Client: The target is a PsbP C-terminal domain-containing protein from Methanoregulaceae, possibly just one domain of it. Target sequence: MSAPAETECSTQTTECYQYIASLTVSIDQKPETIVLEDYFNKKVSKLQKDLAITATSKSAPTTLSGNKAYWIEYYTRDSRGNPSKTFMQYFTILDKKVYILTYSGPYSTAENVYSRNKPDVEKMIKEFIVEREYRPV
The binder is a 70-residue minibinder. Starting binder sequence: MKEYREFEYLGFRFFLSIDRDEETGSKTIKPGIELPLRSDSEDDRLRRRRAIAKLFKLANELVEEEEEEE

Co-folded model of the target and the binder:
Amino acid sequence: MSAPAETECSTQTTECYQYIASLTVSIDQKPETIVLEDYFNKKVSKLQKDLAITATSKSAPTTLSGNKAYWIEYYTRDSRGNPSKTFMQYFTILDKKVYILTYSGPYSTAENVYSRNKPDVEKMIKEFIVEREYRPV
Amino acid sequence: MKEYREFEYLGFRFFLSIDRDEETGSKTIKPGIELPLRSDSEDDRLRRRRAIAKLFKLANELVEEEEEEE
């Protein structure tokens, strides 16, 4: 009777997470290596080893002007083995610090909160990476 | 030591995690934003992009603050 009028996204529940995606910026200020490709490859190897992820795409092209970025998109499974959460991560480096931009949300083969926000998120990430390249040092 | 903060800007929930390793003095800063499903209207798309731009500005400001303290 009342299904279309009710929302529970203001309370924390598993159902509410199906309507929320997230974007974070993580900054590794003392990276193990400043060679971005090596840093990225080590992180991917750890993800595959620790989480048994299923990668859907990896490696990002360089953008204009030689600015390098690497990316991976993958999903994880819940305790029942069902695809549960999707992640898209971009890795870039500036001033010897690695920036990791992580976009995540619920997994779905249909349109959902992750797919609907993704075009704007990806555009903003790519603009951020390009803008960082032109910053005077 | 870990700190966690939340605040709201333009109707979006932001969060900030700061983790300090007391032994090394290293500091991990992880700002983030929640992105709910909204309409594809031009106003909603603009507001979403402004909120994401705020996230990136916050991340840059936090890096600059750390460098000034060194």
Where does it sit?

Consultant: The binder's third strand, around Pro31 to Leu35, pairs with the target strand running from Ala21 to Val25. Its helix lies across target Leu23, Val25, Leu101, Met124, Ile125 and Phe128, a greasy patch. Charged residues ring that patch: target Arg116, Asp120, Lys123 and Glu127 on one side, Lys97 on another. Structures and outcomes alike are computed, resting on a model's own rating of the interface, and nothing here is measured. The starting design is the first incumbent, and a variant replaces it only if it is predicted to bind better.

Client: Start in strand 3. Gly32 only grazes target Leu23 and Thr24, while Ile33 pairs with Leu23 through its backbone and covers its side chain. Would you expect Gly32→Ser/Ile33→Val to loosen the binder's hold?

Consultant: No, the predicted hold is essentially unchanged, and the incumbent stays. Ser32 now rests on target Thr24, and Val33 keeps both contacts with Leu23. Valine is smaller than isoleucine but still greasy, which probably suffices.

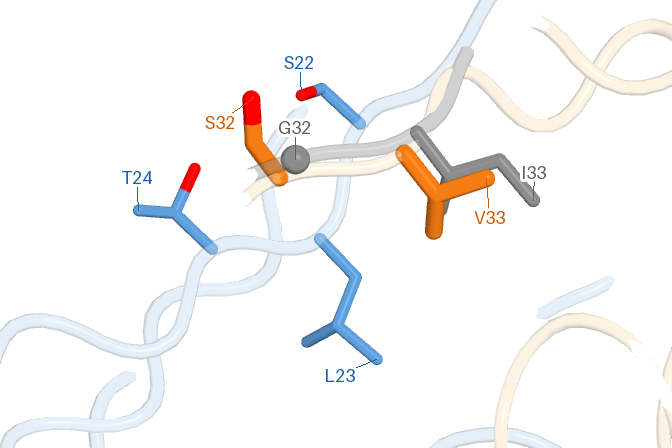
Close-up of Gly32→Ser/Ile33→Val, old side chains gray, new ones orange, and target Ser22, Leu23 and Thr24 blue. Only one of the repeated predictions is pictured each time, with dashes for its possible hydrogen bonds; the text counts only contacts that most of the models share.

Client: On the helix, Arg48 hydrogen-bonds to target Asn117 and forms a salt bridge with Asp120. Ala53 brushes Met124. Arg48→Trp/Ala53→Gly: good idea or bad idea for binding?

Consultant: Bad idea; predicted binding drops, so the incumbent stays. Trp48 lies against target Asn117 but has no charge to offer Asp120, a likely part of the cost. Gly53 touches nothing steadily, and the two effects can't be separated.

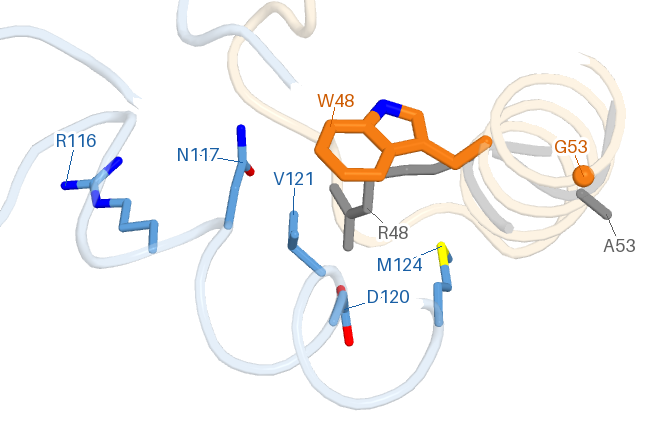
Close-up of Arg48→Trp/Ala53→Gly with target Arg116, Asn117, Asp120, Val121 and Met124.

Client: Leu37, in the loop after strand 3, covers target Val113 and Arg116. Glu67, near the C-terminus, forms a salt bridge with Lys97. True or false: Leu37→Phe/Glu67→Ser would boost the binder's affinity.

Consultant: False; predicted affinity stays about level, and the incumbent is kept. Phe37 covers the same two target residues. Ser67 barely reaches Lys97, so that salt bridge may contribute little.

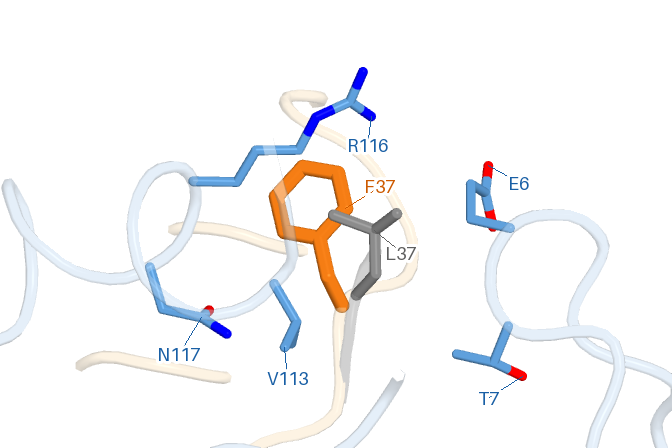
Close-up of Leu37→Phe with target Glu6, Thr7, Val113, Arg116 and Asn117.

Client: Back to Ala53, which brushes target Met124, and Glu67, paired with Lys97. Is the Ala53→Val/Glu67→Asp variant worth pursuing?

Consultant: Not for binding, which is predicted to be about the same; the incumbent stands. Val53 still only brushes target Met124. Asp67 keeps the salt bridge with Lys97 but sits near Asp95, whose matching charge may offset some of its value.

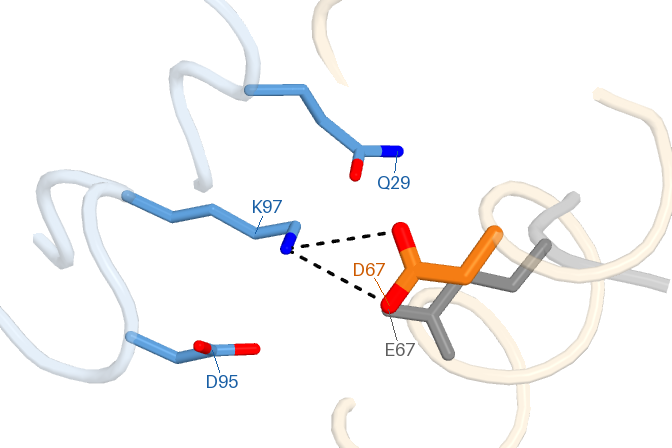
Close-up of Glu67→Asp with target Gln29, Asp95 and Lys97.

Client: Pro36, ending strand 3, makes a backbone hydrogen bond to target Asn117. Leu55, on the helix, covers Leu23 and Val25. Would Pro36→Ala/Leu55→His loosen the hold?

Consultant: Yes, by a wide margin in the prediction, so the incumbent stays. Ala36 loses the bond to target Asn117. His55 still touches Leu23 and Val25, but a polar ring probably suits that greasy spot poorly. Pro36 may share the blame.

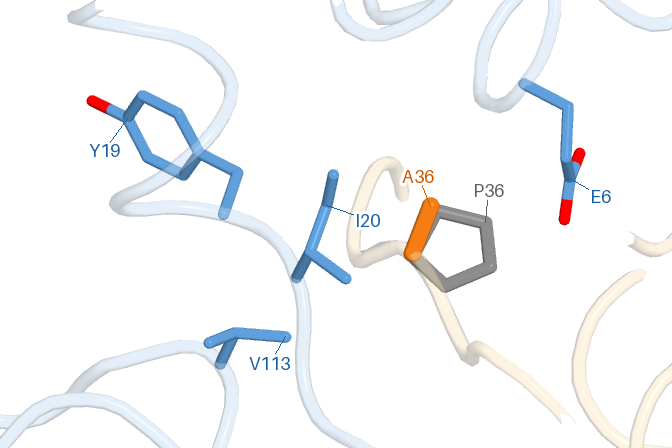
Close-up of Pro36→Ala with target Glu6, Tyr19, Ile20 and Val113.

Client: Leu35 pairs with target Ala21 along the strand, covers it, and makes a backbone hydrogen bond to Asn117. Ile52, on the helix, presses on Leu23, Val121 and Met124. Leu35→Gln/Ile52→Ala: good or bad for binding?

Consultant: Bad; predicted binding falls sharply, and the incumbent holds its place. The model can't place either new residue reliably, so there are no contacts to interpret. Both changes remove greasy surface, which likely hurts.

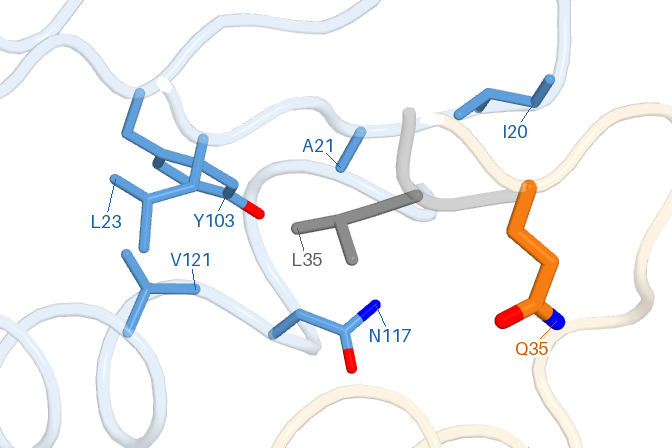
Close-up of Leu35→Gln with target Ile20, Ala21, Leu23, Tyr103, Asn117 and Val121.

Client: Ile52 again, with its grip on target Leu23, Val121 and Met124, plus Arg38, a loop residue that just grazes Arg116. True or false: Arg38→Ala/Ile52→Arg would raise affinity.

Consultant: False; affinity is predicted to go down, and far down. The incumbent remains. Arg52 gains a salt bridge with target Asp120 and keeps Met124, but loses Leu23 and Val121. A charge is probably a poor replacement for isoleucine there. Ala38 makes only slight contacts.

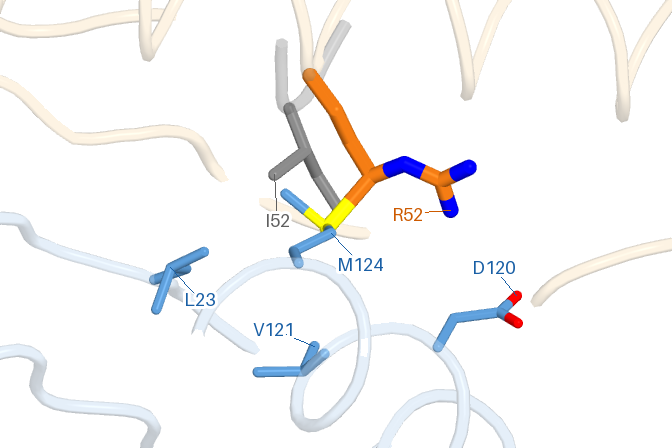
Close-up of Ile52→Arg with target Leu23, Asp120, Val121 and Met124.

Client: Asp40, in the loop, forms a salt bridge with target Arg116, and Leu55 covers Leu23 and Val25. Is Asp40→Arg/Leu55→Ala worth pursuing?

Consultant: No, it is predicted to bind much worse, and the incumbent stays. Neither new side chain is placed dependably. Arginine facing target Arg116 would set like charges together, and alanine gives up most of leucine's greasy bulk; either could contribute.

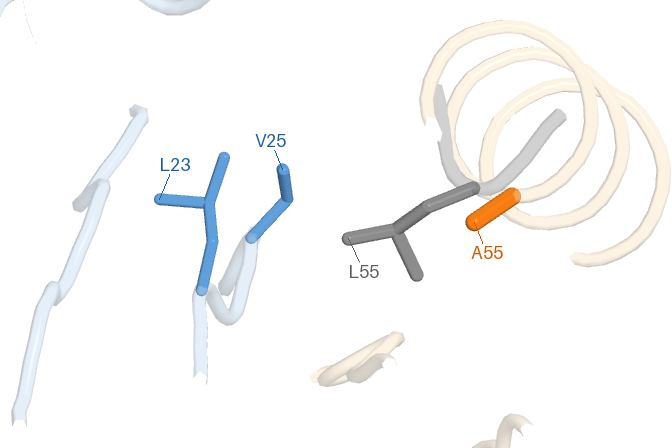
Close-up of Leu55→Ala with target Leu23 and Val25.

Client: Leu35 pairs with target Ala21 and bonds to Asn117 through its backbone; Glu66, late in the helix, rests on Gln29. Would Leu35→Met/Glu66→Ile loosen the binder's hold?

Consultant: Yes, the predicted hold loosens, and the incumbent is retained. Met35 keeps its pairing with target Ala21 and reaches Ser22, Leu23, Tyr103 and Val121, though it loses the bond to Asn117. Ile66 merely skims Gln29. The broader contact at Met35 doesn't explain the decline.

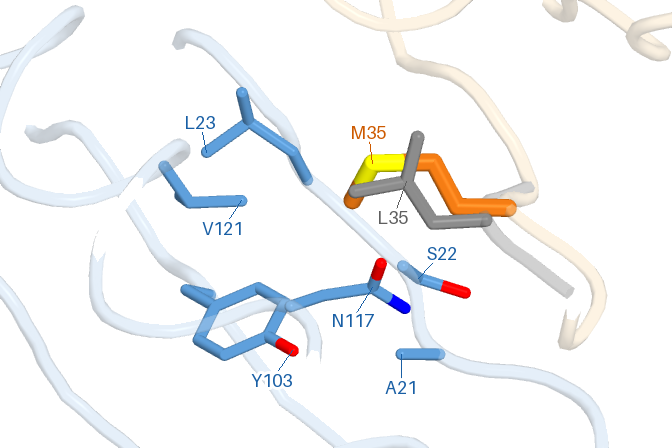
Close-up of Leu35→Met with target Ala21, Ser22, Leu23, Tyr103, Asn117 and Val121.

Client: At the start of strand 3, Thr28 has no steady contact with the target and Lys30 lies on Ser26. Thr28→Ile/Lys30→Glu: good idea or bad?

Consultant: Good idea; predicted affinity rises, and this variant becomes the incumbent. Glu30 covers target Thr24 as well as Ser26, and Ile28 skims Ser26, Ile27 and Asp28. Nearby, the binder's Lys27 and Ile29 now rest on target Gln29. The fuller contact along this edge fits the gain, but neither substitution can claim it alone.

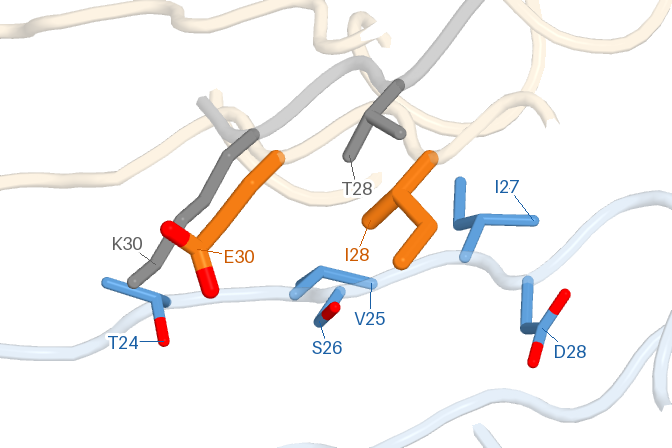
Close-up of Thr28→Ile/Lys30→Glu with target Thr24, Val25, Ser26, Ile27 and Asp28.

Client: So Ile28 and Glu30 are carried forward. Glu34, on strand 3, lies on target Ile20. Phe56, on the helix, covers Leu23, Val25, Leu101, Met124, Ile125 and Phe128. True or false: Glu34→Arg/Phe56→Met would boost affinity.

Consultant: False; predicted affinity drops steeply, so the incumbent stays. Arg34 still lies on target Ile20, but Met56 keeps only Val25 and Phe128. Losing the broad aromatic ring from the greasy patch is the likelier cause, though not an isolated one.

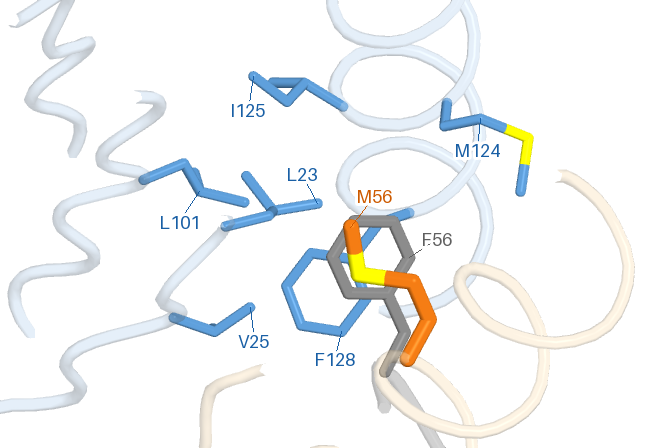
Close-up of Phe56→Met with target Leu23, Val25, Leu101, Met124, Ile125 and Phe128.

Client: Gly32 still only grazes target Leu23 and Thr24, and Glu66 now just grazes Gln29. Is Gly32→Ser/Glu66→Lys worth pursuing?

Consultant: Not for binding; the prediction is about level and the incumbent is unchanged. Ser32 settles on target Thr24, while Lys66 touches Gln29 as lightly as before. With so little contact at position 66, its charge may hardly matter.

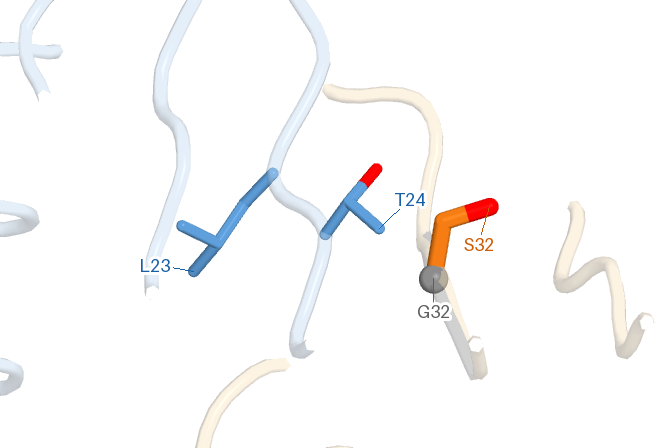
Close-up of Gly32→Ser with target Leu23 and Thr24.

Client: In this incumbent, Arg38 forms a salt bridge with target Glu6. Arg49, on the helix, lies on Met124 close to the like-charged Lys123. Would Arg38→Met/Arg49→Tyr loosen the hold?

Consultant: No, it is predicted to stay about the same, and the incumbent stands. Met38 gives up target Glu6 but makes a backbone hydrogen bond to Arg116. Tyr49 still covers Met124. Removing a positive charge near Lys123 may help offset the lost salt bridge.

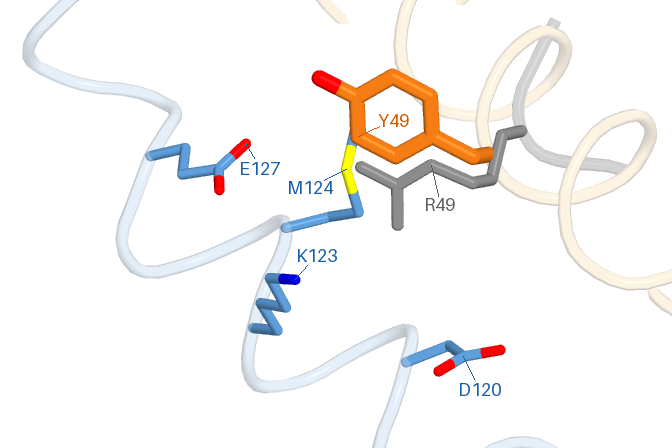
Close-up of Arg49→Tyr with target Asp120, Lys123, Met124 and Glu127.

Client: Ile33 pairs with target Leu23 and covers it. Leu37 now pairs with Tyr19 through its backbone and touches Tyr19, Val113 and Arg116. Ile33→Ser/Leu37→Phe: good or bad for binding?

Consultant: Bad; the predicted loss is large, and the incumbent stays. Ser33 keeps the backbone pairing but no longer covers target Leu23. Phe37 shifts to Ala21, Val113 and Asn117, losing Tyr19. Small, polar serine is the likelier culprit, since Phe37 was tolerated in the starting design, but that was a different background.

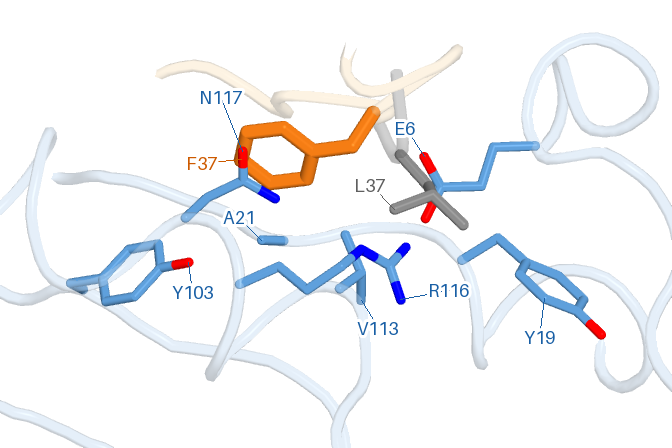
Close-up of Leu37→Phe with target Glu6, Tyr19, Ala21, Tyr103, Val113, Arg116 and Asn117.

Client: Glu30 rests on target Thr24 and Ser26; Pro31 pairs with Val25 and covers it. True or false: Glu30→Ile/Pro31→Trp would increase affinity.

Consultant: False; affinity is predicted to fall, leaving the incumbent in place. Ile30 touches the same two target residues. Trp31 keeps the backbone pairing but not the cover over Val25, perhaps because it is too bulky.

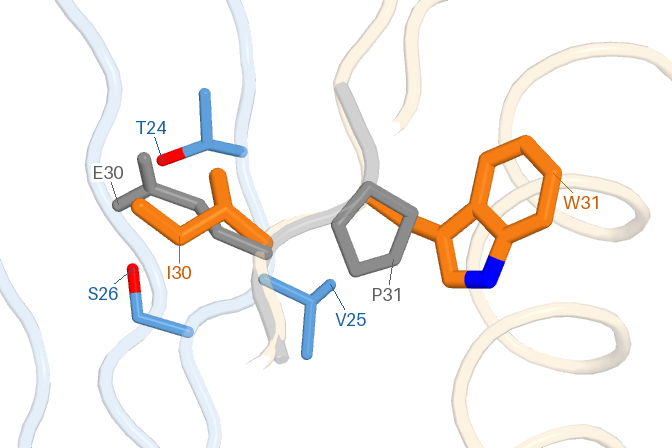
Close-up of Glu30→Ile/Pro31→Trp with target Thr24, Val25 and Ser26.

Client: Lys27, opening strand 3, pairs with target Gln29 and rests on it; Glu66 grazes the same residue. Is Lys27→Thr/Glu66→Asn worth pursuing?

Consultant: Not for binding, predicted to be about unchanged; the incumbent remains. Thr27 keeps both contacts with target Gln29, and Asn66 still only grazes it. The backbone pairing doesn't depend on lysine's charge, which may be why the swap is tolerated.

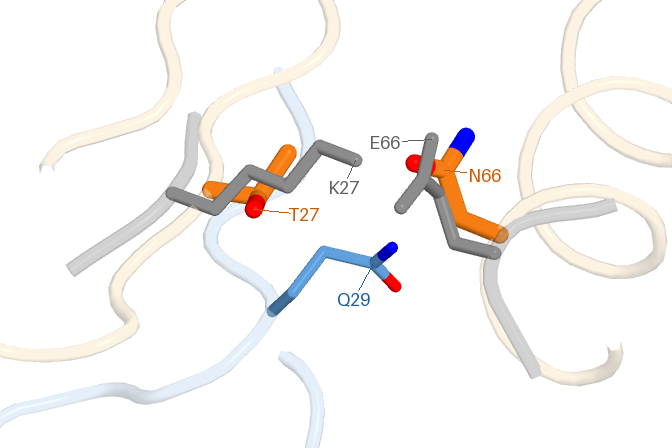
Close-up of Lys27→Thr/Glu66→Asn with target Gln29.

Client: Ile29 pairs with target Ile27 and lies on Ile27 and Gln29. Phe56 still spans the greasy patch. Would Ile29→Val/Phe56→Leu loosen the hold?

Consultant: Yes, the prediction is weaker binding, and the incumbent stays. Val29 keeps only the backbone pairing. Leu56 holds on to target Met124 and Phe128 but loses Leu23, Val25, Leu101 and Ile125. Leucine is greasy but smaller than phenylalanine, so it probably fills the patch less well.

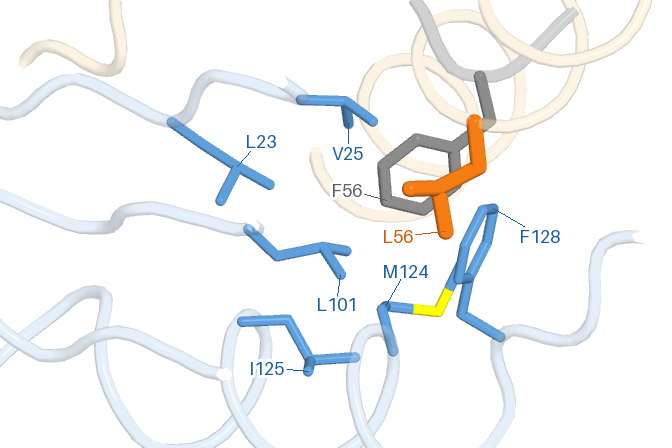
Close-up of Phe56→Leu with target Leu23, Val25, Leu101, Met124, Ile125 and Phe128.

Client: Arg38 has its salt bridge with target Glu6, and Ala53 brushes Met124. Arg38→Ala/Ala53→Pro: good idea or bad?

Consultant: Bad idea; predicted binding drops, and the incumbent is kept. Ala38 loses target Glu6 but gains a backbone hydrogen bond to Arg116. Pro53 lies more fully on Met124, yet proline generally fits poorly inside a helix, a plausible reason for the loss.

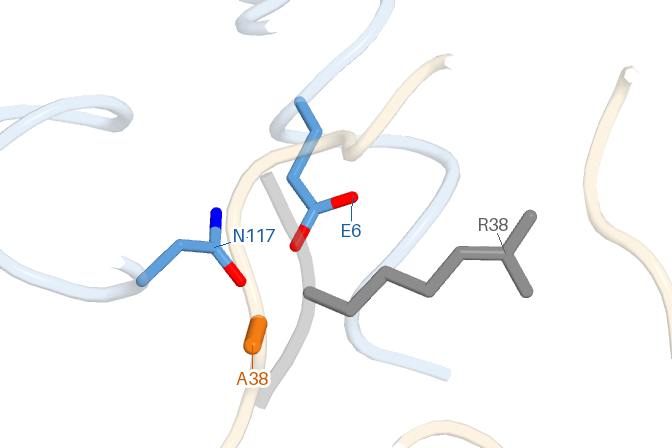
Close-up of Arg38→Ala with target Glu6 and Asn117.

Client: Leu37 pairs with target Tyr19 and touches Tyr19, Val113 and Arg116, while Glu66 grazes Gln29. True or false: Leu37→Asp/Glu66→His would boost affinity.

Consultant: True, predicted affinity goes up, and this variant becomes the incumbent. Asp37 keeps the pairing with target Tyr19 and the contact with Val113, and adds a salt bridge with Arg116, though the binder's Asp40 loses its own. His66 gains a backbone hydrogen bond to Gln29. Opposite charges at Arg116 probably help, but the two substitutions aren't separated.

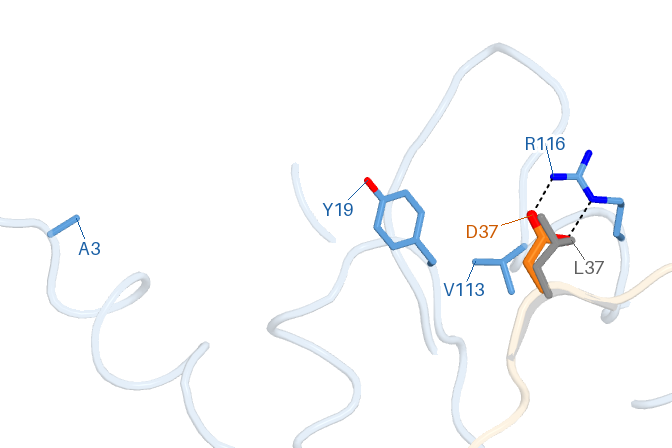
Close-up of Leu37→Asp with target Ala3, Tyr19, Val113 and Arg116.

Client: Which design is best overall?

Consultant: This last incumbent, predicted to bind better than the start. It carries Thr28→Ile, Lys30→Glu, Leu37→Asp and Glu66→His. Best binder sequence: MKEYREFEYLGFRFFLSIDRDEETGSKIIEPGIELPDRSDSEDDRLRRRRAIAKLFKLANELVEEHEEEE

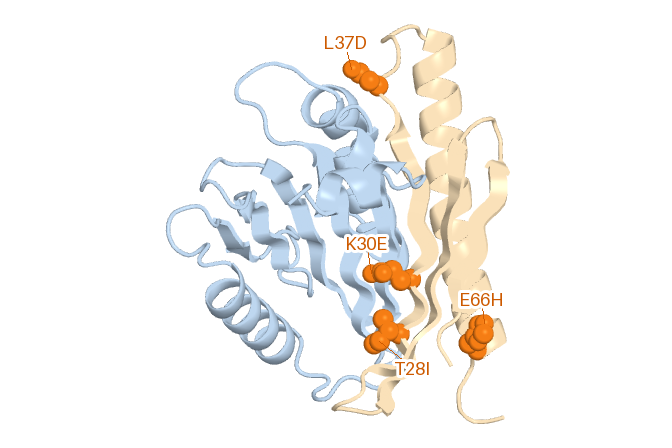
The whole complex, target pale blue and binder pale orange, with the four changed side chains as orange spheres.

Client: So what does this target want from a binder?

Consultant: The predictions favor a greasy helix face at Ile52, Leu55 and Phe56 against target Leu23, Val25, Met124 and Phe128. Every polar, charged or smaller replacement tried there came with a loss, always alongside another change. Phe56 seems to need its full aromatic size.

On strand 3, they favor backbone pairing with target residues 21 to 27 plus greasy cover: leucine at 35, and isoleucine or valine at 33. Pro31 looks better than tryptophan, with the same doubt about paired changes.

Around the rim, they favor charges that answer the target's: Asp37 toward Arg116, and probably Arg48 toward Asp120. An arginine at 40, facing Arg116, looks risky. Glu30 belongs to a favored pair, though its own share is unknown.

Positions 27, 32 and 49 tolerate the changes tried, as does 67 near Lys97. Position 53 accepts valine, while glycine and proline there accompanied losses. Whether any of these designs really binds remains unknown.